The target is an HTH iclR-type domain-containing protein from Mycobacteriaceae.

Target sequence, which may be one domain of the protein: MLSVKAFRGGSHPLSHFRHENGMTQAPIDSPVSAAPGSQTLARGLQALQLVAEAKGGLTIQHVADHIGVHRTIAYRLLSTLASYRLVAKAEDGRFRAAAGLAALGASFDNN

Starting sequence of the minibinder: SDDDDDDDAVFIYLLVRAIIEQIKTNGLTVSPEVKETLLDVARELRRRAGDKLGDEDPRELIRLAESL

Folding the sequences together gives this model.
Amino acid sequence: MLSVKAFRGGSHPLSHFRHENGMTQAPIDSPVSAAPGSQTLARGLQALQLVAEAKGGLTIQHVADHIGVHRTIAYRLLSTLASYRLVAKAEDGRFRAAAGLAALGASFDNN
Amino acid sequence: SDDDDDDDAVFIYLLVRAIIEQIKTNGLTVSPEVKETLLDVARELRRRAGDKLGDEDPRELIRLAESL
């Protein structure tokens, strides 16, 4: 159970299922039997966009704070993206977009 | 479980498809590096998930990326 008071820069042993603002998610704990819901896709696009726009890359905590999710969720998103090489984890622990995708980060904002 | 890998693959498939559709909708010209990155992801999806990922087809994603 996550405390609803997620503070910027605060400690957050976050873990689990909470309603996300601005995203429709119903049901919250649906069995995994089909494609991921639109909230998961939106979070993935958001994470990739944030990482692509940040010139020095972002830490897991930076991504979690910006998206408004627990660090565990941000870690899972970034690890999955990295597993498919859409982002890369640098030696400083920051994630950066794959080569060339940084330019697309700015293009995502043209919507 | 083994289903977690399939969920990750579906997530990546939908993400990459959304990116390609956004590029095409906005009329963007992408660099060869962007095209190769997206192709590499689509090929990796096919490698991990085979030719069928639920109702999705990684080969179709490869064709979409090749069209960039």
């Amino acid at each position: 159970m996550l405390s609803v008071k997620a503070f910027r820069g605060g400690s957050h042993p976050l873990s689990h299922f909470r309603h996300e603002n601005g995203m429709t998610q119903a049901p919250i704990d649906s069995p995994v039997s089909a494609a991921p819901g639109s909230q998961t896709l939106a979070r993935g696009l958001q994470a990739l966009q944030l990482v692509a726009e940040a010139k020095g890359g972002l830490t897991i905590q930076h991504v979690a704070d910006h998206i408004g999710v627990h660090r565990t969720i941000a870690y899972r998103l970034l690890s999955t993206l990295a597993s498919y090489r859409l982002v890369a984890k640098a030696e400083d622990g920051r994630f950066r977009a794959a080569a060339g995708l940084a330019a697309l980060g700015a293009s995502f904002d043209n919507n | 479980s083994d289903d977690d890998d399939d969920d990750d693959a579906v997530f990546i498939y939908l993400l990459v498809r959304a990116i390609i559709e956004q590029i095409k909708t906005n009329g963007l010209t992408v660099s060869p590096e962007v095209k190769e990155t997206l192709l590499d992801v689509a090929r990796e999806l096919r490698r991990r998930a085979g030719d069928k990922l639920g109702d999705e087809d990684p080969r179709e994603l490869i064709r979409l990326a090749e069209s960039l």

All structures here are models, and all effects on binding are predicted from them rather than measured.

## Round 1: Binder positions 9, 16 and 23

We begin with glycine in place of Ala9, alanine in place of Val16 and valine in place of Ile23, which together are predicted to hurt binding severely. In the parent sequence these residues lie on the binder's first helix, where Ile23 rests against target Leu104, while Ala9 and Val16 only graze target Tyr84 and Leu86. The variant cannot be placed reliably on the target. Every mutation removes nonpolar bulk, and glycine may also destabilize the helix.

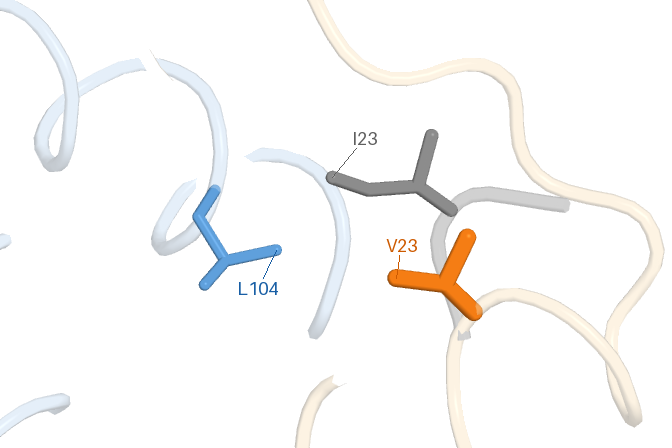
Valine in place of Ile23 near target Leu104, with the old side chain in gray, the new one in orange and target residues in blue. These views use one predicted model apiece and draw its polar contacts as dashes; the discussion ignores those that don't recur across predictions.

## Round 2: Binder positions 10 and 15

The model suggests that tryptophan in place of Val10, with glutamine in place of Leu15, greatly loosens binding relative to the parent sequence. Val10 has no consistent partner, but Leu15 lies against target Leu41 and Leu45. No dependable complex emerges. Burying a polar amide among leucines is a plausible cost, although the bulky tryptophan may also interfere.

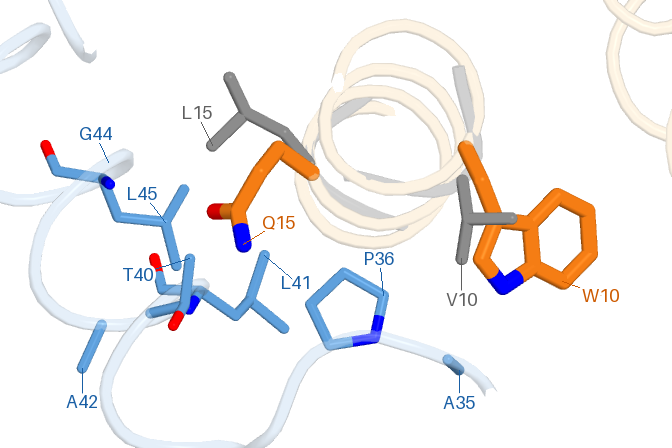
Glutamine in place of Leu15 and tryptophan in place of Val10, laid onto the parent pose near target Pro36, Leu41 and Leu45.

## Round 3: Binder positions 15 and 28

If the binder takes on tyrosine in place of Leu15 and glutamine in place of Leu28, its engagement with the target will likely be much impaired. Tyr15 keeps target Leu41 and Leu45, adds Gly44 and Leu81, and hydrogen-bonds to the backbone of Thr40. In the binder's loop, Gln28 hydrogen-bonds to target Ser107, which leucine only brushed. These gains do not explain the result, though binder Phe11 loses target Thr80, perhaps through crowding by the new ring.

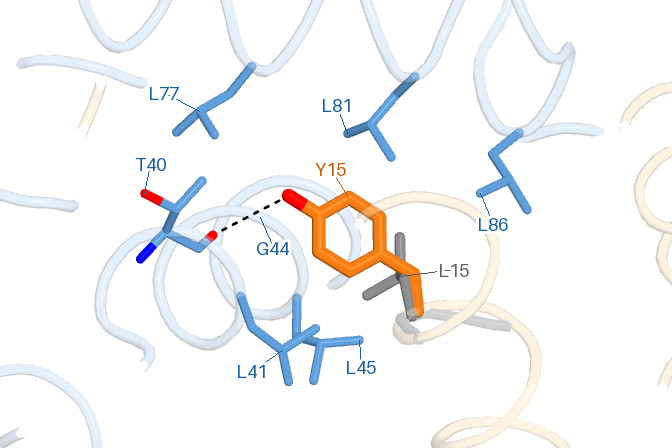
Tyrosine in place of Leu15 near target Thr40, Leu41 and Leu45, with the old binder laid onto the new pose.

## Round 4: Binder positions 44 and 48

Tyrosine in place of Glu44, paired with lysine in place of Arg48, sharply weakens predicted affinity. Both original residues project from the binder's second helix onto target Tyr84, and Arg48 also hydrogen-bonds to the side chain and backbone of target Ser83. The variant's placement is uncertain. Lysine keeps the charge but lacks arginine's branched set of hydrogen-bond donors, which may account for part of the loss.

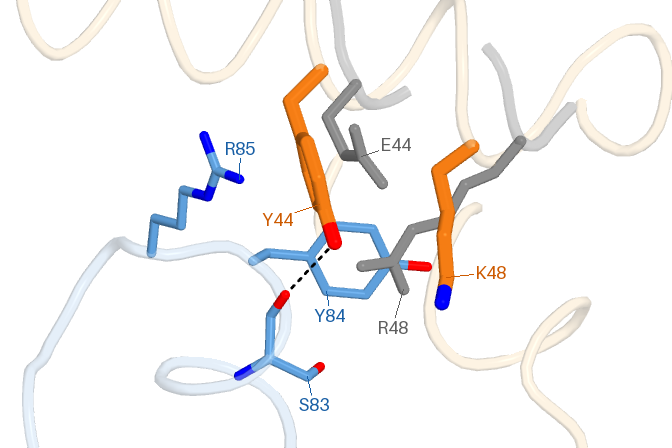
Tyrosine in place of Glu44 and lysine in place of Arg48 beside target Ser83, Tyr84 and Arg85.

## Round 5: Binder positions 11, 12 and 51

Here methionine in place of Phe11, valine in place of Ile12 and glutamate in place of Asp51 keep predicted binding about steady. Met11 retains target Thr40 and Thr80 but gives up Gly44 and Leu77. Val12 keeps target Tyr84 while losing Thr80 and Leu81, and loop position 51 stays off the interface. This patch seems to tolerate somewhat smaller side chains that remain hydrophobic. The parent sequence is retained.

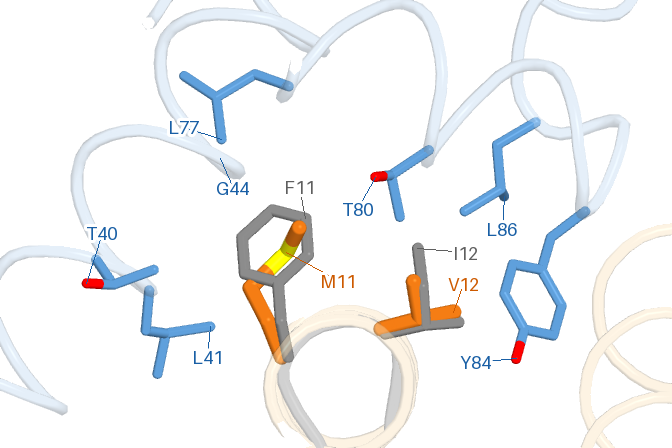
Methionine in place of Phe11 and valine in place of Ile12 near target Thr40, Thr80 and Tyr84, with the old binder laid onto the new pose.

## Round 6: Binder positions 11 and 22

Consider next alanine in place of Phe11 and arginine in place of Gln22, a pair predicted to hurt binding. Ala11 touches only target Thr40, whereas the ring also covered Gly44, Leu77 and Thr80. Arg22 lies against target Phe108, as glutamine did. The space vacated at position 11 is the likelier cause, and new contacts from binder Ile12 and Val16 to target Leu86 do not appear to compensate.

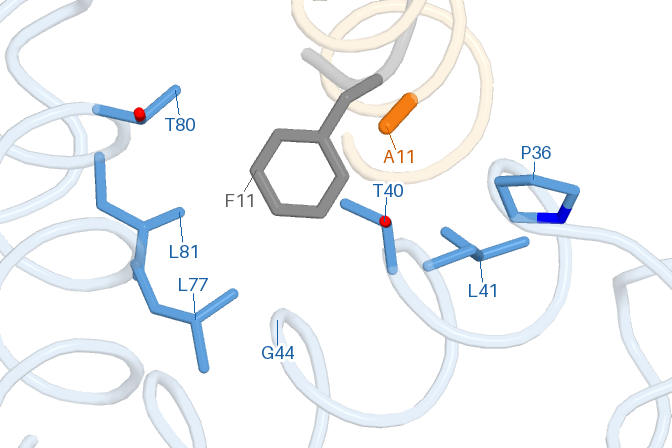
Alanine in place of Phe11 among target Thr40, Gly44, Leu77 and Thr80.

## Round 7: Binder positions 9, 12 and 48

Modeling suggests that leucine in place of Ala9, valine in place of Ile12 and isoleucine in place of Arg48 loosen binding drastically. All three original residues border target Tyr84, and the variant finds no convincing arrangement. Because Val12 was tolerated in round 5, suspicion falls on the others: leucine may crowd the tyrosine, and isoleucine cannot reproduce arginine's hydrogen bonds to target Ser83.

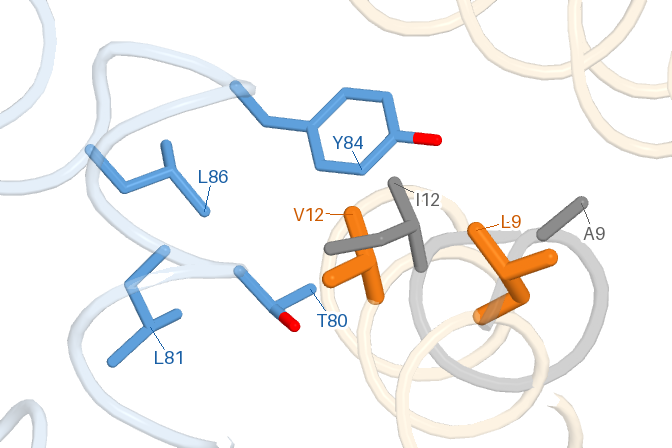
Valine in place of Ile12 and leucine in place of Ala9 near target Thr80, Leu81, Tyr84 and Leu86.

## Round 8: Binder positions 11, 15 and 22

With aspartate in place of Phe11 and methionine in place of both Leu15 and Gln22, engagement will likely be strongly impaired. Asp11 keeps only target Thr40. Met15 adds target Gly44 and Leu81 to the leucine's contacts, and Met22 stays on target Phe108. Since the methionines preserve their partners, the simplest inference is that a short, charged side chain suits the largely nonpolar site of Phe11 poorly.

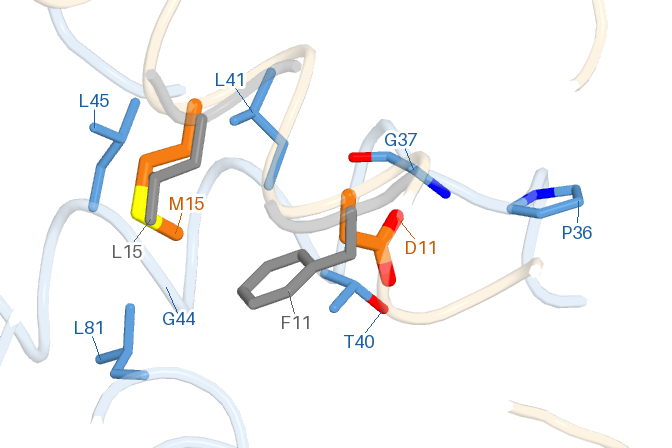
Methionine in place of Leu15 and aspartate in place of Phe11 near target Thr40, Leu41, Gly44 and Leu45.

## Round 9: Binder positions 14 and 48

Phenylalanine in place of Leu14, combined with lysine in place of Arg48, weakens predicted affinity. Phe14 keeps target Leu41 and extends to Ala35 and Pro36, while Lys48 stays on target Tyr84 but forfeits both hydrogen bonds to Ser83. The binder also shifts, trading several contacts, and its Ile19 leaves target Phe108 for Leu48. Either the missing hydrogen bonds or the displacement could be responsible.

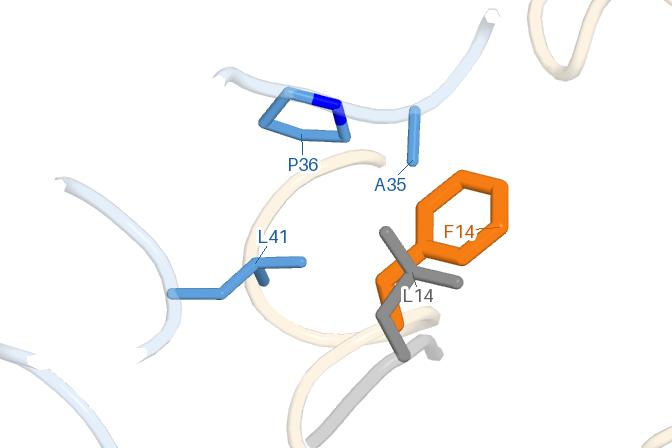
Phenylalanine in place of Leu14 beside target Ala35, Pro36 and Leu41.

## Round 10: Binder positions 22 and 23

Here methionine in place of Gln22 and leucine in place of Ile23 lower predicted binding substantially. The original residues meet target Phe108 and Leu104, respectively, and the variant has no well-defined bound position. Both replacements should suit nonpolar partners, so the contacts offer little explanation. The shape of isoleucine may matter, but this pair cannot establish that.

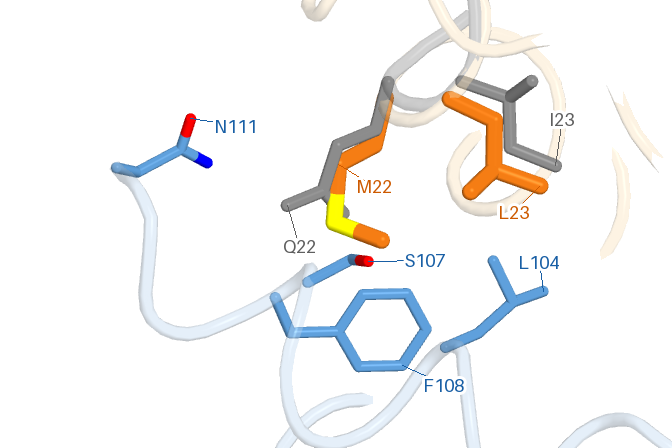
Methionine in place of Gln22 and leucine in place of Ile23, laid onto the parent pose near target Leu104 and Phe108.

## Round 11: Binder positions 15 and 45

We turn to isoleucine in place of Leu15 and methionine in place of Leu45, which are expected to hurt binding badly. Binder Leu15 normally meets target Leu41 and Leu45, while binder Leu45, on the second helix, meets target Tyr84. No trustworthy complex is obtained. Both mutations conserve hydrophobicity, which suggests that side-chain shape matters at one or both sites.

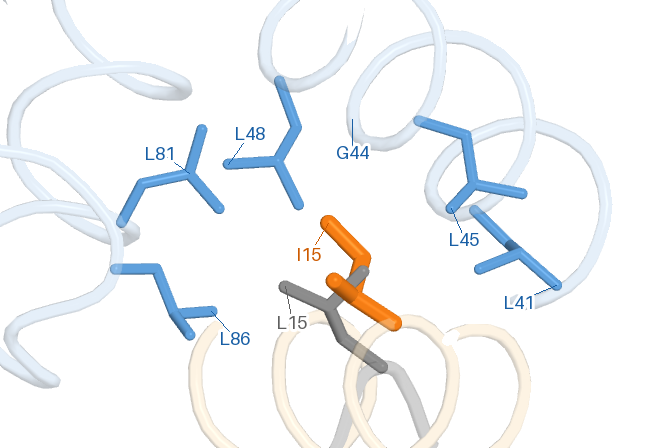
Isoleucine in place of Leu15 near target Leu41, Gly44, Leu45 and Leu48.

## Round 12: Binder positions 12, 22 and 44

The modeled complex suggests that valine in place of Ile12, tryptophan in place of Gln22 and asparagine in place of Glu44 greatly loosen binding. Val12 again retains only target Tyr84, Trp22 lies on target Phe108, and Asn44 keeps just a glancing contact with Tyr84 and Arg85. The binder moves, its Asp40 forming a salt bridge with target Arg85 and its Ile19 losing Phe108. Thinner coverage of the target's two aromatic rings may underlie the decline.

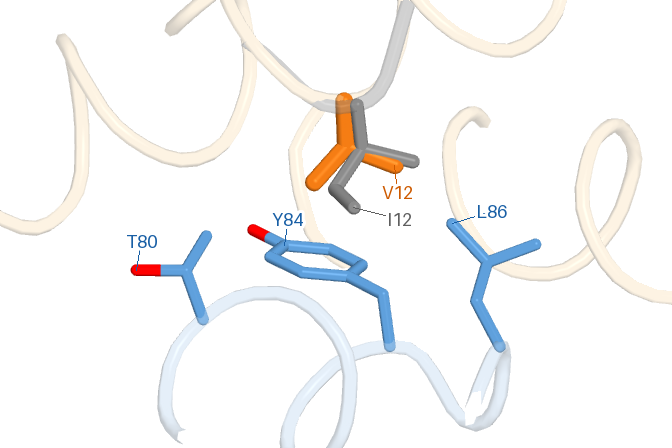
Valine in place of Ile12 near target Thr80, Tyr84 and Leu86, with the old binder laid onto the new pose.

## Round 13: Binder positions 10, 23 and 30

If the binder acquires isoleucine in place of Val10, phenylalanine in place of Ile23 and threonine in place of Val30, its engagement will likely be severely impaired. Position 10 stays clear of the target. Phe23 remains on target Leu104, but loop residue Thr30 loses valine's faint contact there. Binder Ala and Val residues aside from these are not mutated, yet binder Val34 loses Leu104, and Ile19 moves onto it from target Phe108. The larger ring may disturb packing around this leucine.

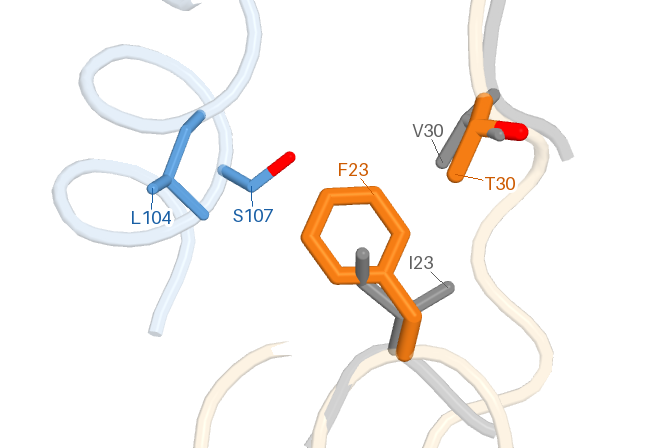
Phenylalanine in place of Ile23 and threonine in place of Val30 near target Leu104 and Ser107, with the old binder laid onto the new pose.

## Round 14: Binder positions 11, 15 and 59

Isoleucine in place of both Phe11 and Leu15, with asparagine in place of Arg59, weakens predicted affinity. Ile11 keeps target Thr40 and picks up Gly37 and Leu41, but abandons Gly44, Leu77 and Thr80. Ile15 exchanges target Leu41 for Gly44 and keeps Leu45. Position 59, on the third helix, has no lasting contact either way. Side chains that branch close to the backbone may fill this groove less well.

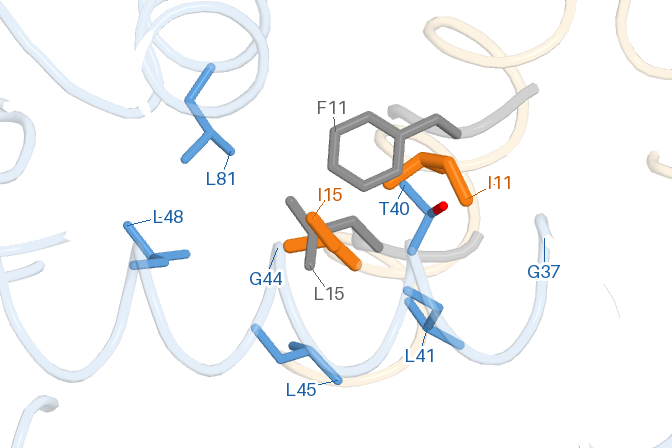
Isoleucine in place of Phe11 and of Leu15 near target Thr40, Leu41, Gly44 and Leu45.

## Round 15: Binder positions 4 and 34

Here glutamate in place of Asp4 and alanine in place of Val34 raise predicted binding. The longer Glu4 forms a salt bridge with target Arg76, which aspartate scarcely reached. Ala34 keeps valine's contacts with target Gly100 and Leu104, while binder Val16, Leu28 and Leu38 settle against target Leu86, Ser107 and Leu101, respectively. The smaller residue may let the second helix sit closer, although the two contributions cannot be separated. This variant becomes the parent sequence.

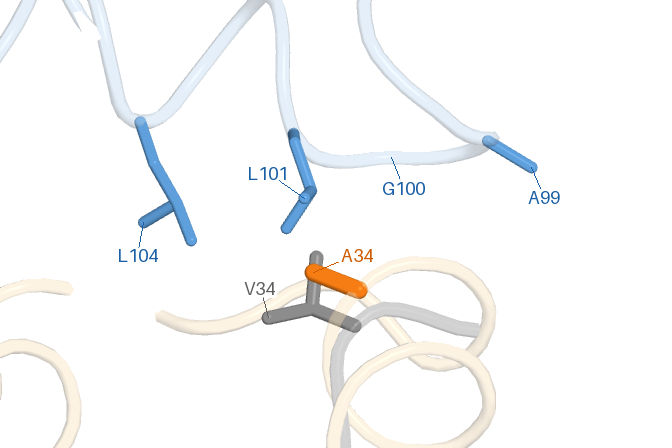
Alanine in place of Val34 near target Ala99, Gly100, Leu101 and Leu104.

## Round 16: Binder positions 18, 22 and 26

Next come isoleucine in place of Ala18 and arginine in place of both Gln22 and Asn26, which are predicted to help binding. Ile18 reaches target Leu41 and Leu45, where alanine had no stable contact. Arg22 replaces glutamine's packing on target Phe108 with packing on Ser107 and hydrogen bonds to the backbone of Ser107, Phe108 and Asp109. Arg26 bonds to the backbone of target Ala106 and Asn111, whereas asparagine only skimmed Asn111. The binder shifts, bringing its Leu15 onto target Leu48.

Exposed carbonyls at the end of a target helix are natural partners for arginine. Arg22 made no such bonds in round 6, however, so its role probably depends on context. All three mutations enter the parent sequence.

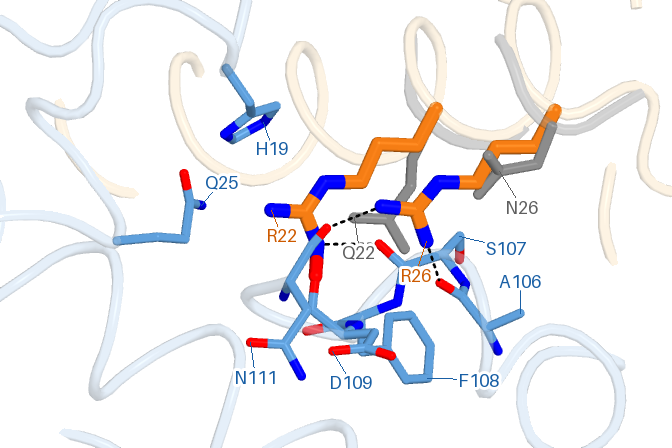
Arginine in place of Gln22 and of Asn26 near target Ala106, Ser107, Phe108, Asp109 and Asn111, with the old binder laid onto the new pose.

## Round 17: Binder positions 5 and 12

The model suggests that methionine in place of Asp5, with phenylalanine in place of Ile12, loosens binding dramatically. Asp5 has no regular partner, whereas Ile12 nestles among target Thr80, Leu81, Tyr84 and Leu86. The variant cannot be docked with confidence. A rigid ring is plausibly too large for a site that accepts isoleucine and, in round 5, valine.

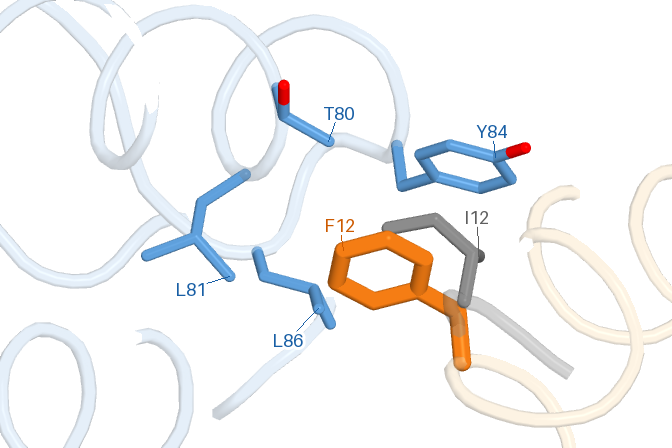
Phenylalanine in place of Ile12 among target Thr80, Leu81, Tyr84 and Leu86.

## Round 18: Binder positions 13 and 26

If the binder takes on glutamine in place of Tyr13 and asparagine in place of Arg26, its engagement will likely be preserved. Position 13 remains off the interface. Restoring Asn26 removes the backbone bonds to target Ala106 and Asn111, and binder Arg22 loses its bond to Phe108, while the salt bridge from binder Glu4 to target Arg76, absent in the parent model, returns. Arg26 thus appears dispensable, hinting that the gain in round 16 owes more to Ile18 or Arg22. The parent sequence stands.

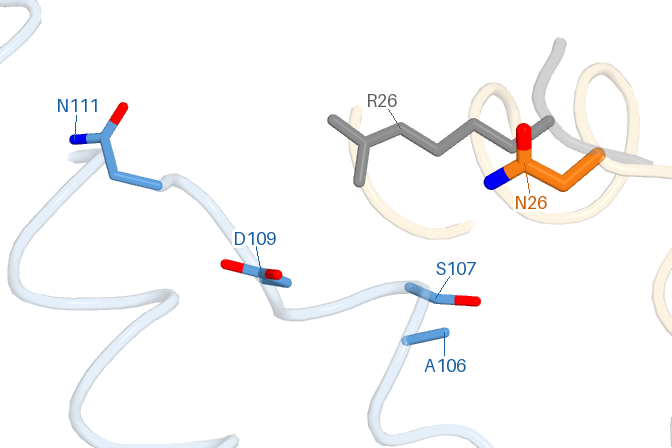
Asparagine in place of Arg26 near target Ala106, Ser107, Asp109 and Asn111.

## Round 19: Binder positions 17 and 33

Phenylalanine in place of Arg17, together with methionine in place of Glu33, leaves predicted affinity essentially as it is. Neither residue at position 17 engages the target consistently, and Met33 lies against target Ala99 and Gly100 just as glutamate does. That contact seems to need no charge. Neither mutation is carried forward.

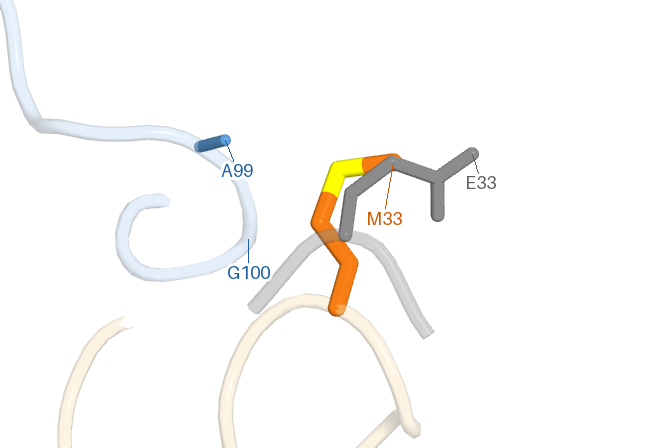
Methionine in place of Glu33 beside target Ala99 and Gly100.

## What the predictions favor

The best design overall comes from round 16 and carries Glu4, Ile18, Arg22, Arg26 and Ala34. Its interface is modeled with confidence, and it is predicted to bind far better than the starting design.

Final sequence: SDDEDDDDAVFIYLLVRIIIERIKTRGLTVSPEAKETLLDVARELRRRAGDKLGDEDPRELIRLAESL

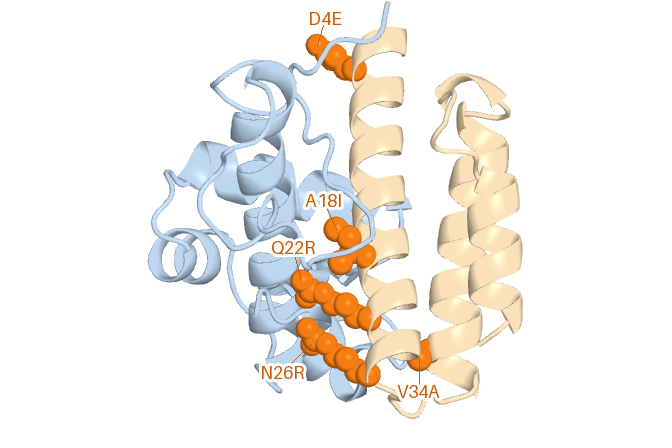
The final complex, with the target in pale blue, the binder in pale orange and the side chains that differ from the start as orange spheres.

The predictions favor a hydrophobic first helix that fits the groove lined by target Leu41, Leu45, Leu77, Leu81 and Leu86. Binder position 11 prefers a sizable nonpolar residue, phenylalanine or possibly methionine, and position 12 a modest branched one. Leucine at 14 and 15 and isoleucine at 18 complete this surface, with Ile19 and Ile23 covering target Phe108 and Leu104. On the second helix, a small residue at 34 suits target Gly100, while Val41, Glu44 and Leu45 surround target Tyr84.

Polar contacts are favored at the margins: binder Asp8 pairs with target Arg76, Arg48 bonds to target Ser83, and Arg22 meets the backbone of target residues 107 to 109. The Glu4 salt bridge comes and goes, and Arg26 seems optional.

Because every variant combines mutations, the cautions are inferences. The predictions argue against small or charged residues at binder position 11, aromatic rings at 12, 15 or 23, and polar residues at 15. Every variant that replaces Leu15, Ile23 or Arg48 is predicted to bind less well, even when the replacement is chemically conservative.